Sequence variants of a minibinder against a GIY-YIG domain protein

The target is a bacterial GIY-YIG domain-containing protein.

Target sequence: MILPFCVYVLQSEKDLLLYHGFTTNLEQRLIDHNSKRTKSTSSRIPLKLIYCEFFITKTDALRRERYFKTSTGKKMLKLLLRDTFEKVNYPKR

Starting binder: QELSDEERRERIAELVEEFKEAARENAEDNVEEGSPEDLLEEDLSMLDRILAAAGGDLALKVEILEEMIEIAEENREESRRARQ

The two are predicted to dock like this:
Amino acid sequence: MILPFCVYVLQSEKDLLLYHGFTTNLEQRLIDHNSKRTKSTSSRIPLKLIYCEFFITKTDALRRERYFKTSTGKKMLKLLLRDTFEKVNYPKR
Amino acid sequence: QELSDEERRERIAELVEEFKEAARENAEDNVEEGSPEDLLEEDLSMLDRILAAAGGDLALKVEILEEMIEIAEENREESRRARQ
Repeated sequence: MILPFCVYVLQSEKDLLLYHGFTTNLEQRLIDHNSKRTKSTSSRIPLKLIYCEFFITKTDALRRERYFKTSTGKKMLKLLLRDTFEKVNYPKR
Repeated sequence: QELSDEERRERIAELVEEFKEAARENAEDNVEEGSPEDLLEEDLSMLDRILAAAGGDLALKVEILEEMIEIAEENREESRRARQ
């Protein structure tokens, strides 16, 4: 509630690959994903949350979400989350 | 042949400036959707976060910075190929 805009990263337990998203209600959004109500991920459930960032402005959150979807952003996120990716057995390529 | 902590700090400062230059060049070379200023700002914000996560491990910081520079250079090459 204090920082209403959330950029999040899920990992599919089915394919081990990531999904990047934006929401103003993370808990409900996770429920929607894992109930097959989000078409982009319905074939990839279950999905688990591995990272999120919260922002005070929508503009900053959307800019970061866009960045995480770029080639650069994905590689930089891998460096940020080195230990997390090891723990969740993220594929090496 | 191993670097002292002082030499590593100096190397880290050099690599940070090298990454910033590569990120500026990458931002200028990307004419895709989104502002070059936004891409650069995100790269610099991520630099700060990643280095903070490495804590006081100077050798790790050197390794990470070298990888970040490679990432920026790879993305420039990808952008050039996409434009032909």

Nothing here has been tested in the laboratory: all structures and effects on binding are a model's predictions.

Round 1 tries F19M+D38T+L60I on the starting binder, the first incumbent. F19 in helix 1 rests against target M76, D38 in helix 2 against target R63, and L60 in helix 3 grazes target R82. The variant is far inferior by the score and is dropped. The model cannot place it reliably on the target, and no single substitution can be blamed.

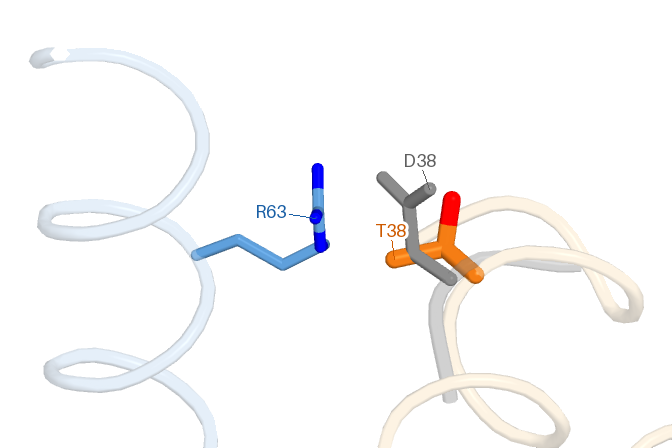
D38T beside target R63, with the old side chain in gray, the new one in orange and target residues in blue. Here and below, any dashes link polar atoms that lie close in one sampled model; the text counts only contacts that most of the models share.

Round 2 makes I64Q in helix 3, where the isoleucine lies against target R82. The modelled interaction gets stronger, and the variant becomes the incumbent. Q64 only brushes target L79 and R82, so contacts do not explain the gain. A polar amide may suit the surroundings of a charged arginine better than a hydrocarbon does.

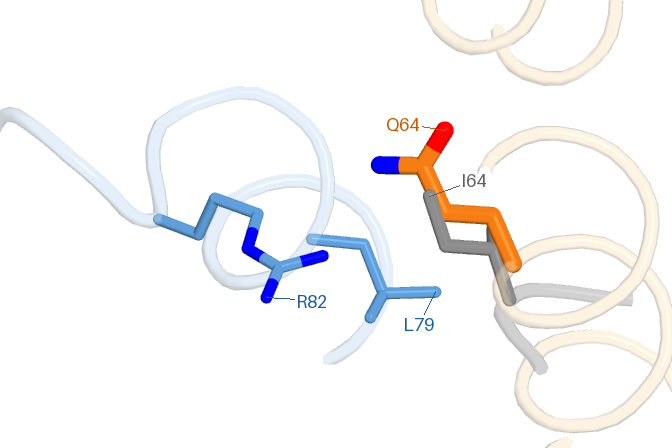
I64Q with target L79 and R82.

Round 3 brings L47M+R49K to helix 2. L47 lightly touches target M76, while R49 forms a salt bridge with target E53 but also sits near the positive target R64. The pair is predicted to strengthen binding and is carried forward. M47 remains a marginal contact. K49 keeps the bridge, meets target L80 and is no longer close to R64. Reduced repulsion is a plausible reason, though neither substitution is tested alone.

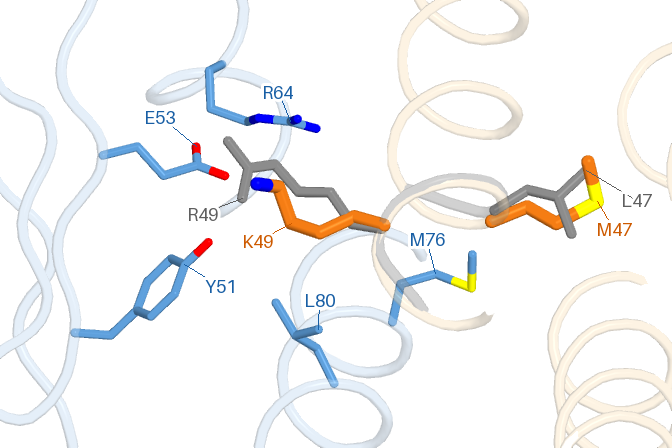
L47M+R49K with target E53, R64, M76 and L80.

Round 4 tests D43V+E63W. D43 in helix 2 lies against target Y67 and hydrogen bonds to it, and E63 in helix 3 pairs with the charge of target R82. This is expected to be a much weaker binder, so the incumbent stays. No dependable complex emerges. Valine cannot make the side-chain hydrogen bond, nor tryptophan the salt bridge, and this round cannot tell which loss matters.

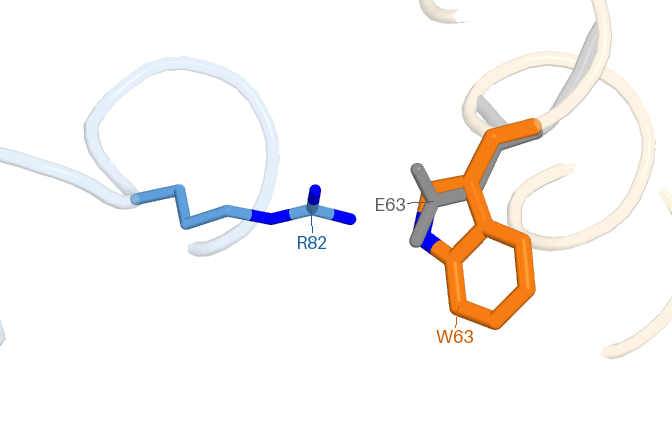
E63W near target R82, with the variant laid onto the earlier design's pose.

Round 5 makes I50Y in helix 2, where the isoleucine nestles among target M76, L79 and L80. The substitution is predicted to destabilize the complex greatly and is rejected. Y50 keeps those neighbors and adds hydrogen bonds to the backbone of M76 and L80, so the contacts alone do not account for the result. A large ring with a polar tip probably fits this hydrophobic patch poorly.

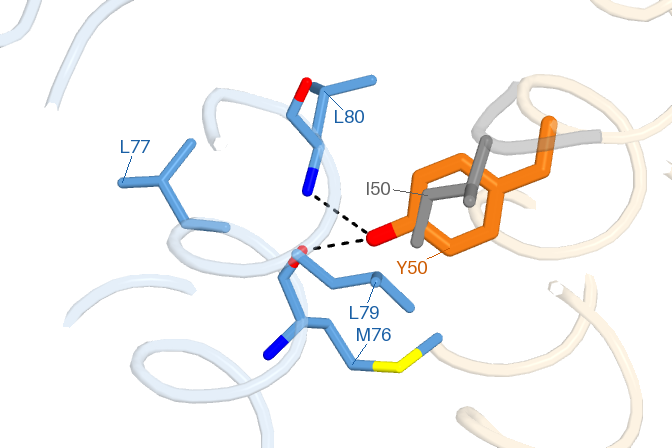
I50Y among target M76, L77, L79 and L80.

Round 6 tries L39W at a helix 2 position that just reaches target Y67. Predicted binding is essentially unchanged, and leucine stays. W39 settles against target Y67 and T70, but binder N75 loses its contacts with target S71, T72 and K75. The local gain may be cancelled by the loss elsewhere.

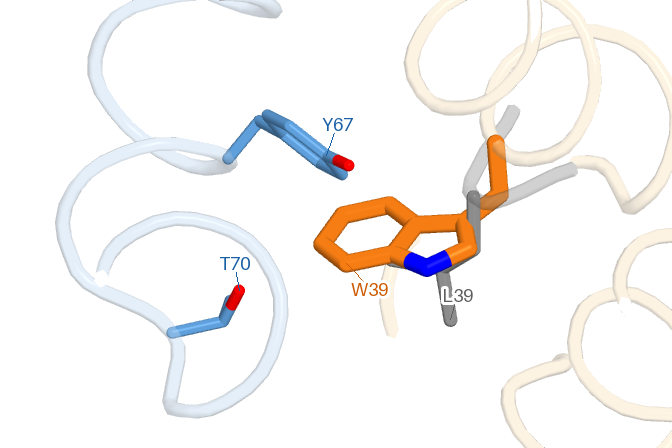
L39W with target Y67 and T70.

Round 7 combines Q1S+G34I+E73R. Neither Q1 at the N terminus nor E73 in helix 3 has a lasting contact with the target, and the loop residue G34 skims target R66. The variant is superior by the score and takes over as incumbent. S1 and R73 remain uninvolved, whereas I34 lies across target R66, Y67 and T70. Binder E32 gains contact with target T70 and the backbone of S71, and binder L39 with target Y67, although binder E74 and N75 give up contacts around target T72 and K75. Better loop packing is the likeliest explanation, but G34I is not isolated from its companions.

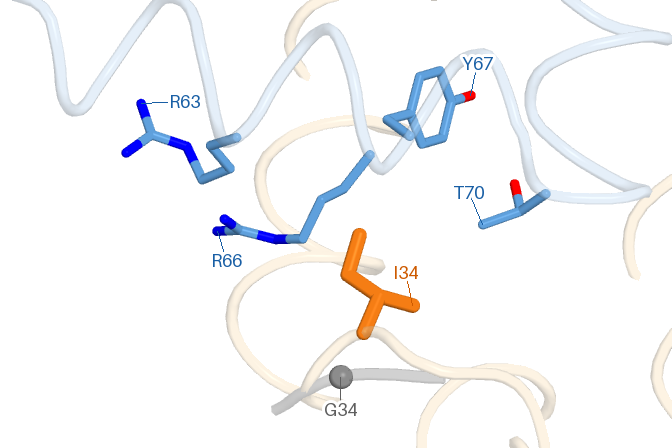
G34I with target R63, R66, Y67 and T70.

Round 8 introduces E42W+M68W. E42 in helix 2 sits against target R63, R64 and Y67 and forms salt bridges with the arginines, while M68 in helix 3 touches target M76. The modelled interaction gets far weaker, and the incumbent holds. The binder has no convincing placement, perhaps because such bulky rings cannot be accommodated between the helices and the target.

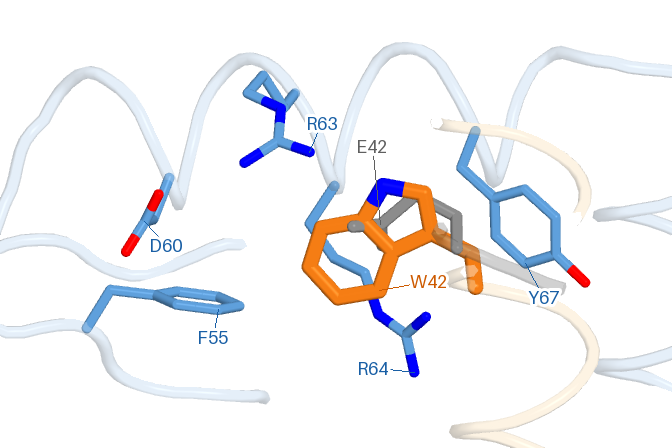
E42W with target D60, R63, R64 and Y67.

Round 9 tests I34L+E41Y+E42Y. I34 covers target R66, Y67 and T70, E41 in helix 2 bridges to target R63, and E42 bridges to target R63 and R64. The set is predicted to weaken binding sharply and is discarded. L34 no longer reaches T70, Y41 has no steady partner, and Y42 keeps its packing without the salt bridges. Binder E32 and S45 also lose hydrogen bonds. Removing neighboring negative charges from an arginine-rich surface may be costly, as may the looser loop contact.

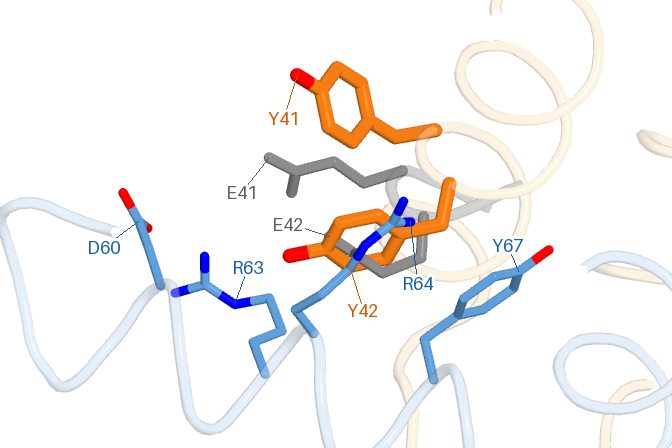
E41Y+E42Y with target D60, R63, R64 and Y67.

Round 10 makes K49V+M68L, replacing the lysine that contacts target E53 and L80 and the methionine that meets target M76. By the score the variant is far inferior, and neither substitution is kept. Neither new residue holds a contact, the binder shifts, and its I50 parts from target M76. The shorter, branched side chains probably cannot span the gap to the target.

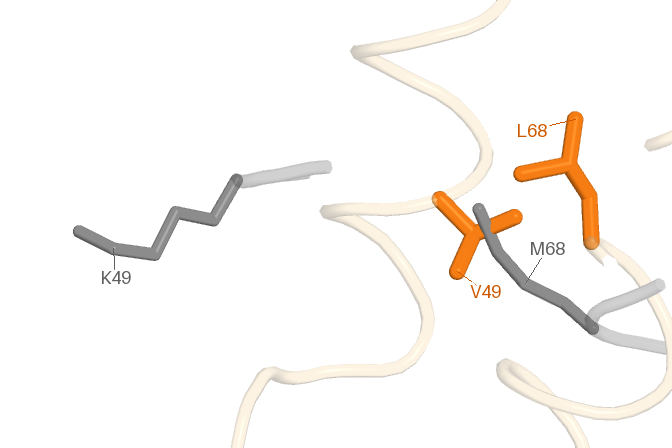
K49V+M68L, with the old binder laid onto the new pose and no target residue near enough to draw.

Round 11 tries D38E+E42F+I50R. In the incumbent, D38 touches target R63 and bridges to target R66, E42 pairs with target R63 and R64, and I50 occupies the target's hydrophobic patch. A much weaker binder is expected, so the incumbent remains. The model finds no trustworthy arrangement. Burying an arginine among hydrophobic residues is a likely liability, though the other substitutions may contribute.

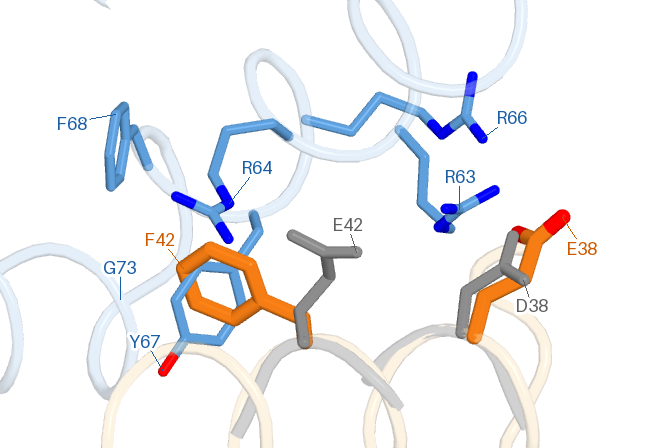
D38E+E42F near target R63, R64, R66 and Y67, with the variant laid onto the earlier design's pose.

Round 12 pairs I50D+A53Y in helix 2. I50 contacts target M76, L79 and L80, and A53 is only just within reach of L80. The prediction is a severely destabilized complex, and the pair is set aside. Without a reliable structure the cause is uncertain: aspartate would shed water with no countercharge in that patch, and tyrosine may crowd its edge.

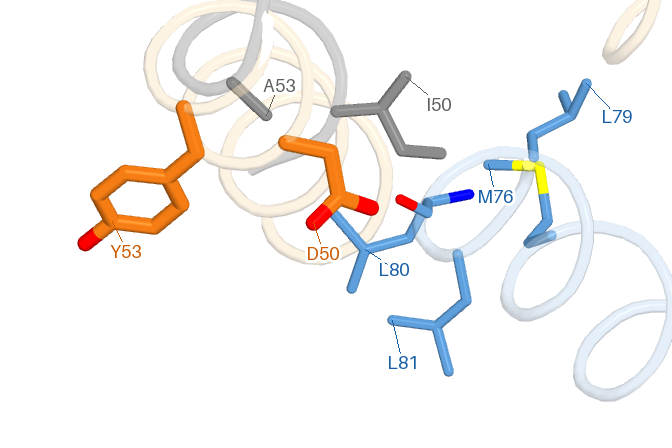
I50D+A53Y near target M76, L79 and L80, with the variant laid onto the earlier design's pose.

Round 13 applies D38E+E42Q+D43Y to acidic residues of helix 2. D38 bridges to target R66, E42 bridges to target R63 and R64, and D43 hydrogen bonds to target Y67. The modelled interaction becomes much weaker, leaving the incumbent in place. E38 preserves the old contacts, Q42 trades its salt bridges for a hydrogen bond to R64, and Y43 leaves Y67 for target T72. Binder F19, N26 and E32 lose contacts too, suggesting a disturbance that spreads beyond this helix.

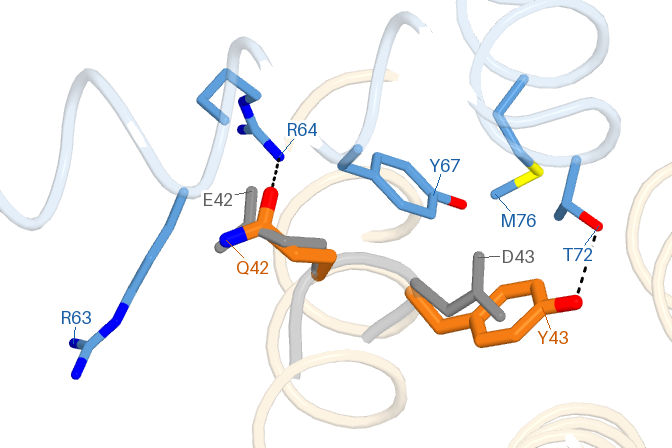
E42Q+D43Y with target R63, R64, Y67 and T72.

Round 14 tests M46V+K49R+M68F. M46 in helix 2 reaches target R64, Y67, F68, M76 and L80, K49 contacts target E53 and L80, and M68 meets target M76. The combination is predicted to weaken binding and is not adopted. V46 retains only Y67 and M76. R49 bridges to E53 and hydrogen bonds to target Y51, but again approaches R64. Binder F68 still touches M76, while binder F19 loses it. Thinner packing and renewed repulsion could both play a part.

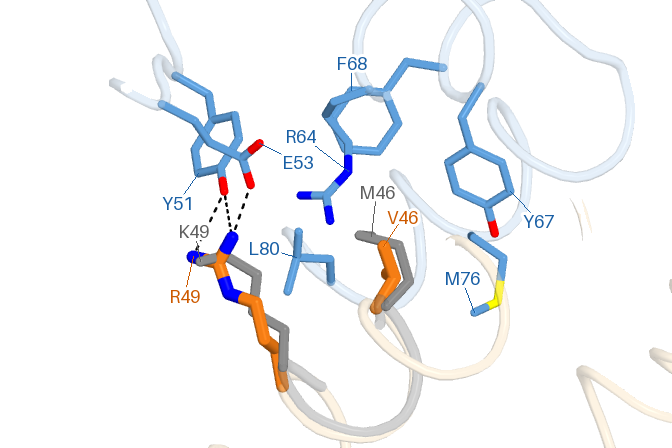
M46V+K49R with target Y51, E53, R64, Y67, M76 and L80.

Round 15 makes E63W alone, at a glutamate that has no stable target contact in this incumbent. The variant is about level by the score, so E63 stays. W63 leans on target L79 and R82 without evident benefit. This tolerance points toward D43V as the trouble in round 4, although E63 had a salt bridge to lose in that background.

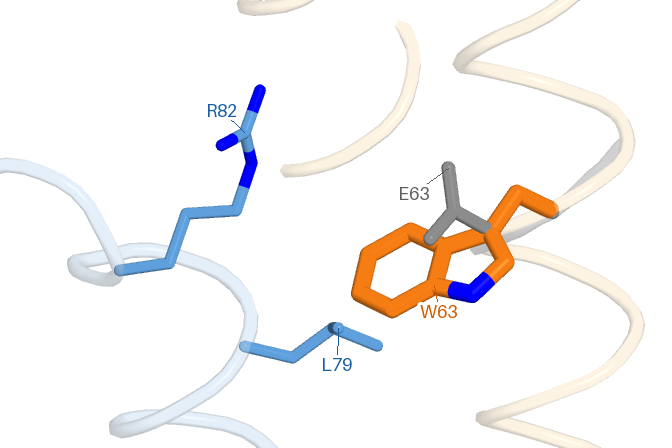
E63W with target L79 and R82.

Round 16 isolates E42Q, removing the charge that pairs with target R63 and R64. Predicted binding hardly moves, and the incumbent is retained. Q42 still lies against target R63, R64 and Y67 and hydrogen bonds to R64, while binder D38 picks up a salt bridge to R63. The charge seems dispensable when shape is preserved and a neighbor compensates, which makes D43Y the leading suspect in round 13.

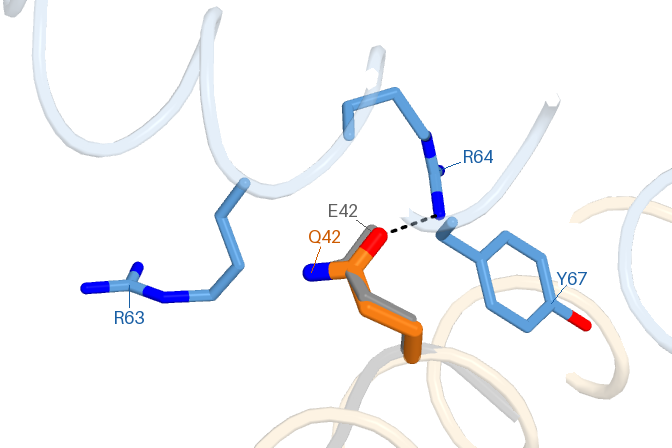
E42Q with target R63, R64 and Y67.

The best design overall is the incumbent from round 7, carrying Q1S+G34I+L47M+R49K+I64Q+E73R. It is expected to be a far stronger binder than the start, and its interface is modelled with confidence.

Final binder: SELSDEERRERIAELVEEFKEAARENAEDNVEEISPEDLLEEDLSMMDKILAAAGGDLALKVEQLEEMIEIARENREESRRARQ

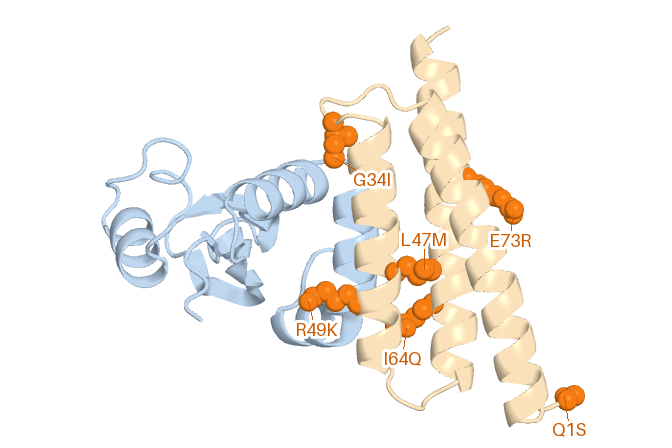
The whole final complex, with the target in pale blue, the binder in pale orange and side chains that differ from the start as orange spheres.

Against this target, the predictions favor a binder that covers the hydrophobic patch of M76, L79 and L80 with well-fitted nonpolar side chains. Binder M46 and I50 form the center, supported by F19 and M68. The evidence is most direct at position 50, where tyrosine alone is very costly. Variants with a charge there also fare badly, though each carries other substitutions.

Around that center, the predictions favor acidic side chains at binder positions 38, 41 and 42, facing target R63, R64 and R66, with glutamine tolerated at 42. They also favor designs with D43 hydrogen bonding to target Y67, K49 reaching target E53 while staying clear of R64, and the loop's I34 covering target R66, Y67 and T70, all inferred from combined substitutions. Glutamine at binder position 64, beside target R82, is preferred to isoleucine on its own evidence.

The predictions disfavor combinations that put an aromatic ring at binder position 42, replace D43, or shorten the side chains at 46, 49 and 68. Tryptophan at position 39 or 63 adds local contact without improving predicted binding, so fit appears to count for more than bulk.